# Side-chain changes in a minibinder against a DUF2521 family protein

The target was a DUF2521 family protein. Its site was a helical surface rich in acidic side chains, with hydrophobic and basic residues alongside them. The starting design was a minibinder of 75 residues. All structures and binding outcomes described here were computed rather than measured.

Target sequence: MAEVLSFYQLKTKRDVTLEKKLLRTLSLQQVTAASEKFTKKLFPFADDPAGIMSDGCIDFAIEAFLAGGRYGESSKYGESFDDIKKRSFQEEAELIEELAGCLQSWGICSVWSGKCHVYIHLQRIFLSMWWQEGFRESEKRHKLRLH

Starting binder sequence: MSEEERARAKVRRKARFAARKLARRHPDGPSDSQLREFRRELHRGLRKRGFSERQVRRGLEIFDEKLEIIQEAQQ

Here is the predicted structure of the unmutated complex.
Amino acid sequence: MAEVLSFYQLKTKRDVTLEKKLLRTLSLQQVTAASEKFTKKLFPFADDPAGIMSDGCIDFAIEAFLAGGRYGESSKYGESFDDIKKRSFQEEAELIEELAGCLQSWGICSVWSGKCHVYIHLQRIFLSMWWQEGFRESEKRHKLRLH
Amino acid sequence: MSEEERARAKVRRKARFAARKLARRHPDGPSDSQLREFRRELHRGLRKRGFSERQVRRGLEIFDEKLEIIQEAQQ
Repeated sequence: MAEVLSFYQLKTKRDVTLEKKLLRTLSLQQVTAASEKFTKKLFPFADDPAGIMSDGCIDFAIEAFLAGGRYGESSKYGESFDDIKKRSFQEEAELIEELAGCLQSWGICSVWSGKCHVYIHLQRIFLSMWWQEGFRESEKRHKLRLH
Repeated sequence: MSEEERARAKVRRKARFAARKLARRHPDGPSDSQLREFRRELHRGLRKRGFSERQVRRGLEIFDEKLEIIQEAQQ
């Protein structure tokens, strides 16, 4: 009983430590710039009201980055990138769904008809890019430690 | 994924977003007054979205934990 609780506490501490290290490597300036470019791709002629859309996209990029980072250790066990990606599929789909809901609630998607496919595709590309950045950064950490 | 697991994931994500947003607004750390006001806004936002009292309480705990992590990472 006590040993099981200590095991879960240790596992949680490792996750927090990994998250802190990943956040230290992440450039807020780079995330902000990428998020602004992403919102401009979605709506090249619309104003971003008070930066609400780009600020929200920053948070989704960071969540994707941290999600990818949690899997970087897995590549040392010979698991292919594709198999690792499949294991994260539901988490990534939840992020895409939430981002789409936020864009709709921000009023940006009032002209969704005919363009829904493009917006969902761009969201998937954006979040997948940050997932891969987090995965590669965490993978580098593990490879250097195991060298 | 069950609806309960989806709700927990959404609450966790909302709390993390809130913690990062507050930290971005106050790079040198928020005052106690700024923290209390932001925490109240998070509480209201979670309640408006229909989360249960248990889920709202959990969200505020996650917010506090995440904010501490972010502040430690900035040092």

In the starting model, binder helix 1 presented a row of arginines to the target's carboxylates: R13 to E98, R16 to E63, R20 to D59 and E63, and R24 to D55 and D59. Among them, binder F17 rested against target D59, F60 and E63. Binder helix 3 met another stretch of the target, running from V16 to R24.

Each variant was made from the best design so far, called the baseline, and compared with it. All changes were in the binder.

## 1. A9Q

The change A9Q produced a large increase in predicted affinity. Neither alanine nor glutamine at this helix 1 position kept a steady contact with the target. Farther along the helix, binder R13 gained a salt bridge to target E63, and binder K21 gained bridges to target D55 and D59. Binder R20 lost its bridge to target D59 and its packing against E63.

The effect may have been indirect, since the contacts at position 9 did not explain it. A9Q entered the baseline.

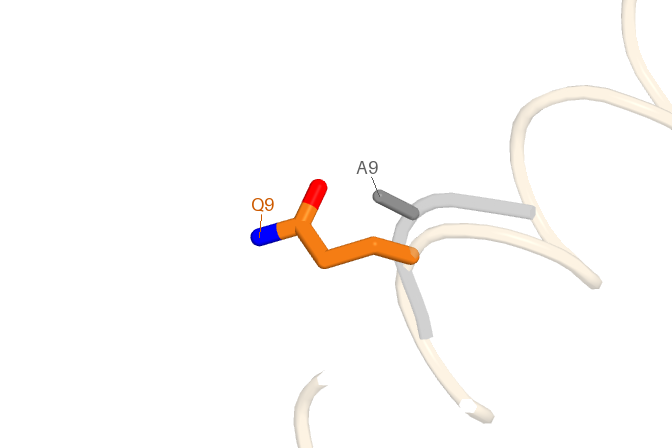
The binder change A9Q, with no target residue near enough to draw; close-ups show the old side chain in gray, the new one in orange and any target residues in blue. Only one of the repeated predictions is pictured each time, with dashes for its possible hydrogen bonds; the text counts only contacts that most of the models share.

## 2. K66H

Predicted affinity increased with K66H, on helix 3. The lysine had formed a salt bridge with target E19, and the histidine hydrogen-bonded to that residue instead. The pose also shifted: binder R6 paired with target E94, binder R16 paired with target E19, and binder R13 exchanged its bridge to target E63 for packing. The bridges from binder K21 disappeared.

The shorter side chain may have allowed a better overall seating while keeping a polar partner for target E19. K66H was carried forward.

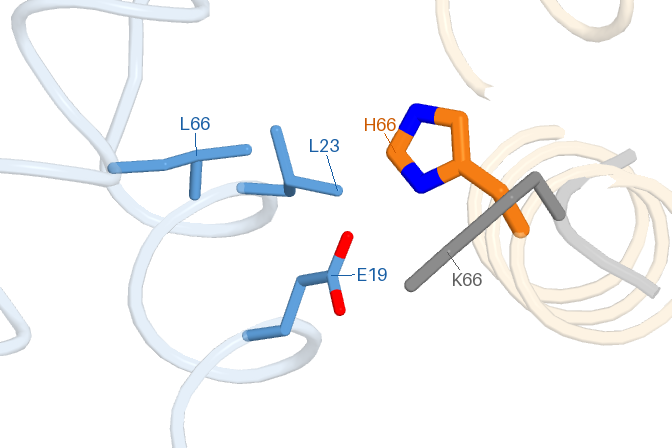
The binder change K66H, with target E19, L23 and L66.

## 3. R16K

R16K decreased predicted affinity. From helix 1, the arginine had bridged both E19 and E63 of the target, whereas lysine only grazed E19. The binder moved, and its R20 lost the salt bridge and backbone hydrogen bond it made to target D59 in the baseline. New contacts from binder K21 and R24 did not make up the difference.

Because the charge was conserved, the likely loss was arginine's reach and its broad guanidinium group, which can serve separate carboxylates at once. The baseline kept R16.

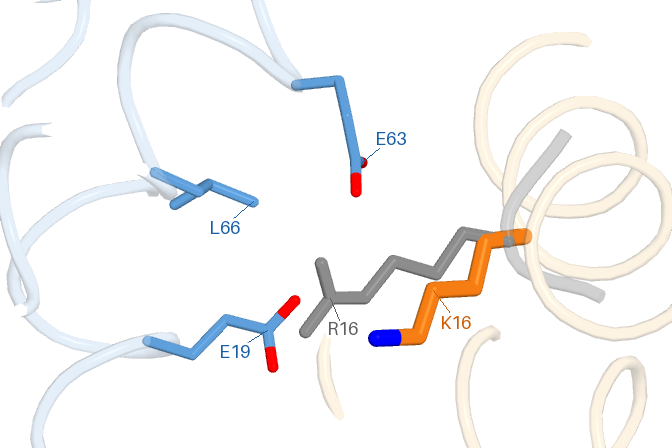
The binder change R16K, with target E19, E63 and L66.

## 4. R6S/R20Y

Together, the helix 1 changes R6S/R20Y caused a large decrease in predicted affinity. Serine gave up the packing and salt bridge between binder R6 and target E94. Binder R20 had bridged target D59 and E63 and hydrogen-bonded to the D59 backbone. In a shifted pose, tyrosine lay against target D59, I62 and E63 and hydrogen-bonded to E63.

Both changes removed positive charge facing acidic residues, a plausible cost, though this variant alone could not apportion it. Neither was kept.

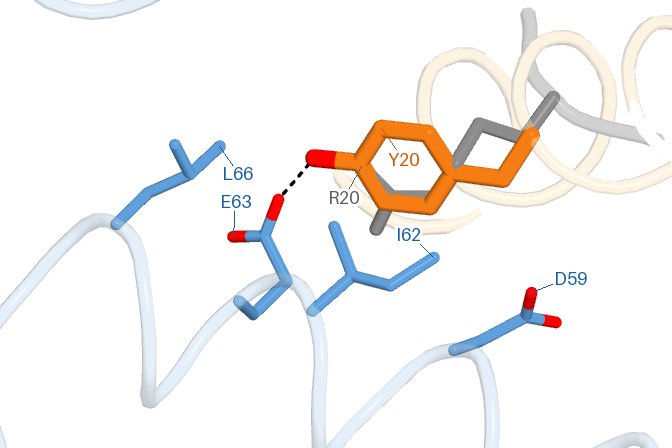
The binder change R20Y, with target D59, I62, E63 and L66.

## 5. K14N

With K14N, predicted affinity stayed about the same. The lysine on helix 1 had formed a salt bridge with target E98, which asparagine scarcely reached. Binder H66 also lost its hydrogen bond to target E19, while binder E72 gained a backbone hydrogen bond with target R24.

The lysine's bridge appeared dispensable. Ion pairs can contribute little when water solvates the separated charges nearly as well. The baseline was unchanged.

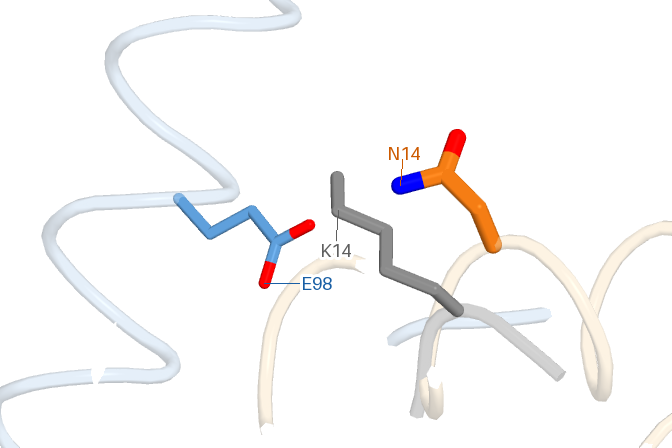
The binder change K14N, with target E98.

## 6. R6S/E61V

The pair R6S/E61V left predicted affinity essentially unchanged. Here serine hydrogen-bonded to target E94 in place of the arginine's salt bridge. Binder position 61, on helix 3, had no lasting target contact as glutamate or valine. Elsewhere, binder Q9 settled against target R70, and binder E65 against target V16.

Since R6S was tolerated here, R20Y became the likelier cause of the decrease in variant 4, although neither was tested alone. The pair was not carried forward.

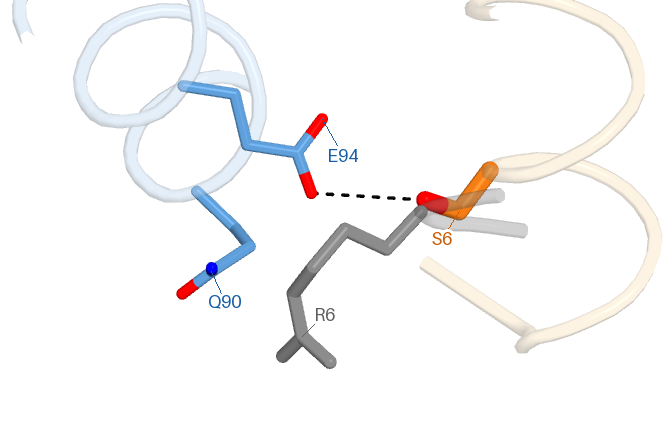
The binder change R6S, with target Q90 and E94.

## 7. Q9Y

Q9Y made no appreciable difference to predicted affinity. Glutamine at this helix 1 position had only brushed target E91, and the tyrosine packed against it. An aromatic ring beside a charged side chain probably offered little hydrophobic benefit, despite the closer contact. Q9 remained in the baseline.

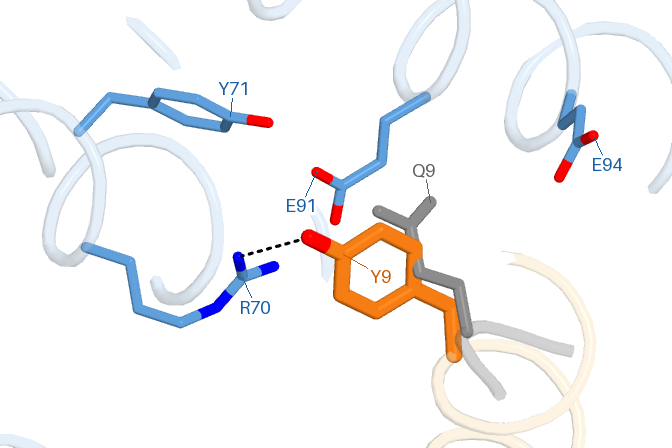
The binder change Q9Y, with target R70, Y71, E91 and E94.

## 8. R24L

Predicted affinity decreased sharply with R24L. Binder R24, on helix 1, had lain against target D55 and formed salt bridges with D55 and D59. Leucine made only a glancing contact with target L28, and the hydrogen bond from binder H66 to target E19 was also lost.

A short hydrocarbon side chain cannot offset the charge of neighboring aspartates, which probably accounted for the decrease. The arginine was retained.

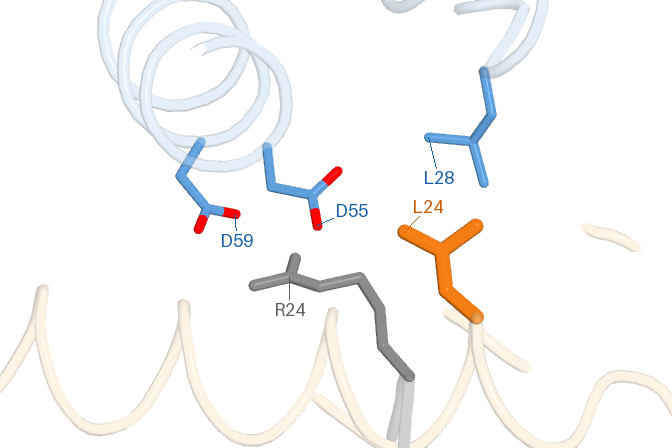
The binder change R24L, with target L28, D55 and D59.

## 9. R24M/E61A

R24M/E61A led to a large decrease in predicted affinity. Methionine found no stable partner on the target, so the bridges to target D55 and D59 vanished. Binder H66 again lost its hydrogen bond to target E19, and binder position 61 made no steady contact before or after.

The resemblance to R24L pointed toward the missing arginine, although E61A was not isolated. A longer, more flexible neutral chain apparently could not stand in for the charged one. Both changes were dropped.

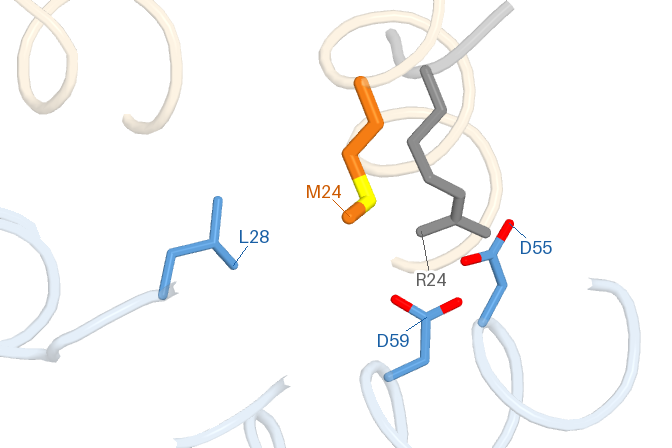
The binder change R24M, with target L28, D55 and D59.

## 10. R57T

Predicted affinity held about level with R57T. Neither residue at this helix 3 position engaged the target consistently. The contrast with binder position 24 suggested that the placement of a positive charge mattered more than the binder's total charge. The baseline stayed as it was.

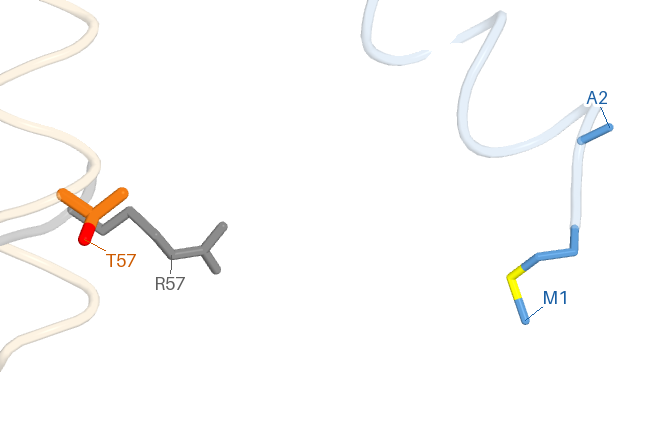
The binder change R57T, with target M1 and A2.

## 11. A73L

A73L increased predicted affinity. In the baseline, this alanine near the end of helix 3 had no persistent target contact. Leucine reached target L23 and R24 and packed against both. Elsewhere, binder R8 came close to the like-charged target K11.

Leucine plausibly helped by covering nonpolar surface, since both a leucine and the aliphatic stem of an arginine make suitable partners for it. Any repulsion near target K11 was apparently outweighed. A73L joined the baseline.

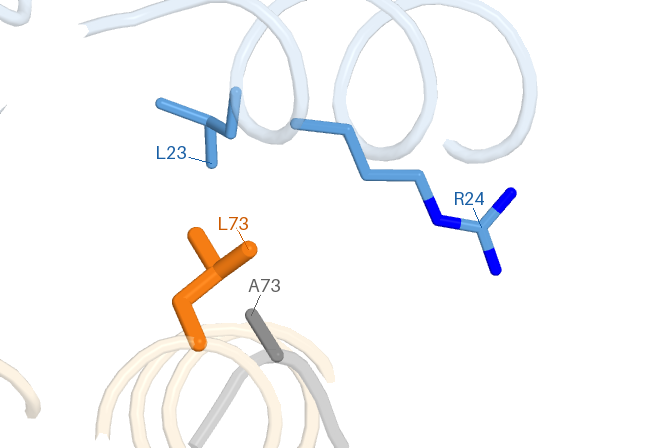
The binder change A73L, with target L23 and R24.

## 12. R16L

The change R16L decreased predicted affinity greatly. Arginine had bridged target E19 and E63 while resting against L66, but leucine made only marginal contact with E63. The pose shifted, and binder R20 lost its hydrogen bond to the backbone of target D59.

Read with R16K, this suggested that the position needed both charge and shape. Lysine kept the charge and fell short, while leucine kept neither and cost more. R16 stayed in place.

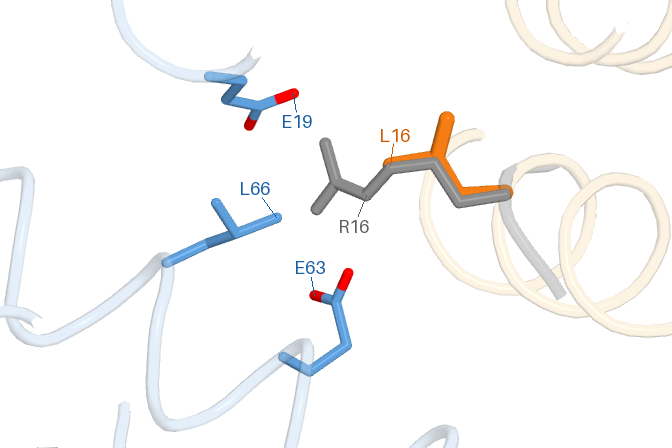
The binder change R16L, with target E19, E63 and L66.

## 13. F17I/E65A

Combining F17I/E65A gave an increase in predicted affinity. On helix 1, isoleucine preserved the phenylalanine's packing against target D59 and E63 but no longer reached F60. On helix 3, alanine lay against target V16, as the glutamate had. Packing against target E19 passed from binder I69 to binder H66.

Isoleucine may have fitted more easily among the binder's arginines, and alanine may have suited the nonpolar valine better than a carboxylate did. Neither change was tested alone, so the credit belonged to the pair. Both were carried forward.

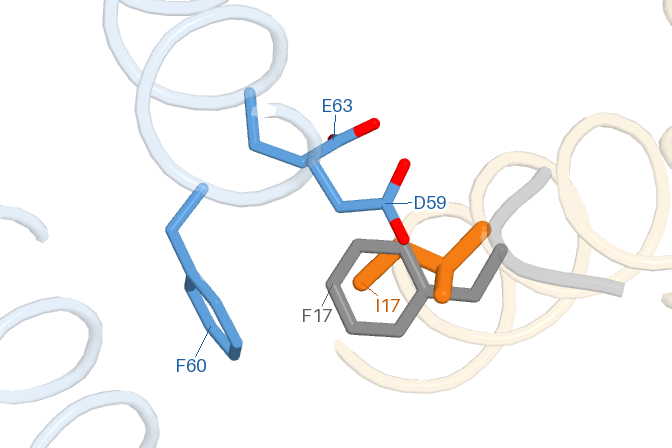
The binder change F17I, with target D59, F60 and E63.

## 14. R6W/R20Q

Predicted affinity decreased with R6W/R20Q. Tryptophan lay against target Q90 and E94 but could not keep the salt bridge to E94. Glutamine hydrogen-bonded to target D59 and still touched I62, without the arginine's bridges to D59 and E63. On helix 3, binder H66 lost its contacts with target E19, and binder E72 its bridge to target K20.

Neutral contacts seemed an incomplete substitute for charge pairing, though the separate effects were unresolved. The baseline kept both arginines.

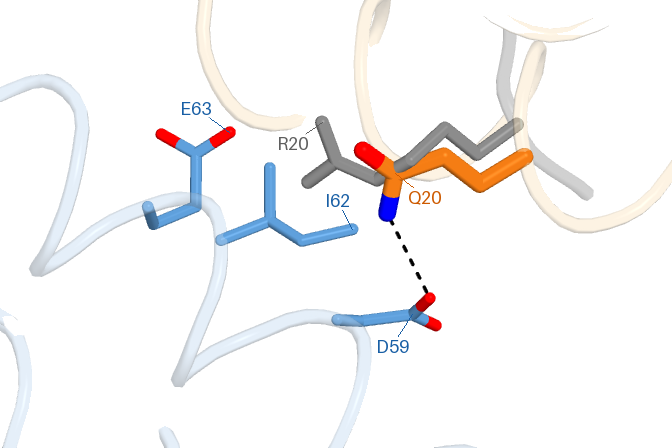
The binder change R20Q, with target D59, I62 and E63.

## 15. R20F/L73V

R20F/L73V brought a steep decrease in predicted affinity. The binder could not be placed reliably on the target, so its new contacts were unknown. In the baseline, binder R20 had engaged target D59, I62 and E63, and binder L73 had covered target L23 and R24.

Phenylalanine cannot form salt bridges and valine has less reach than leucine, so either change could have contributed. Neither was adopted.

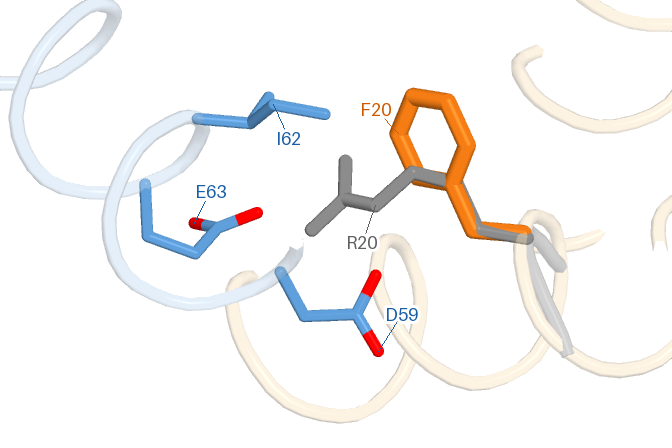
The binder change R20F, with the variant laid onto the earlier design's pose beside target D59, I62 and E63.

## 16. R20W

On its own, R20W decreased predicted affinity. Tryptophan packed against target L28 and I62, but the bridges to target D59 and E63 and the hydrogen bond to the D59 backbone were gone. Binder R13 also lost a bridge to target E91, and binder H66 lost its contacts with target E19.

This variant isolated position 20 and agreed with the paired variants containing tyrosine, glutamine or phenylalanine there. Hydrophobic contact apparently could not repay the loss of arginine's polar network. The baseline was retained.

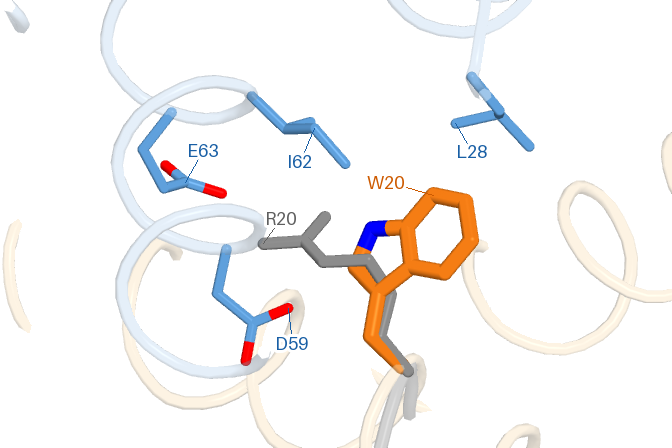
The binder change R20W, with target L28, D59, I62 and E63.

## The final design and what the target favored

The best design was variant 13, carrying A9Q/F17I/E65A/K66H/A73L. Its predicted affinity was far above that of the start, and its interface was modelled with confidence.

Final binder sequence: MSEEERARQKVRRKARIAARKLARRHPDGPSDSQLREFRRELHRGLRKRGFSERQVRRGLEIFDAHLEIIQELQQ

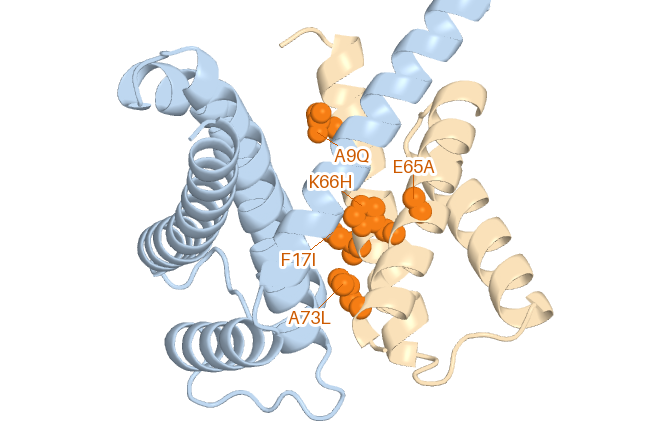
The whole final complex, with the target in pale blue, the binder in pale orange and the side chains that differ from the start as orange spheres.

Above all, the predictions favored arginines at binder positions 16, 20 and 24 on helix 1. These paired with overlapping sets of target carboxylates: E19 and E63, D59 and E63, and D55 and D59, respectively. Binder R13 extended the network to target E91, E94 and E98, and binder R12 to target D15 and E19, though neither was varied. Glutamine was favored over alanine at binder position 9, for reasons the contacts left unclear, and tyrosine did about as well.

On helix 3, the predictions favored histidine at position 66, hydrogen-bonding to target E19, and leucine at position 73, covering target L23 and R24. The smaller nonpolar residues I17 and A65 in the binder were favored as a pair. Binder positions 6, 14, 57 and 61 each tolerated a loss of charge in at least one variant, without benefit.

The changes to avoid, according to these predictions, were replacements of the central arginines: lysine or leucine at binder position 16, aromatics and probably glutamine at 20, and nonpolar chains at 24. The modelled interface did best with arginine facing the target's clustered acids and nonpolar side chains facing its neighboring hydrophobic surface.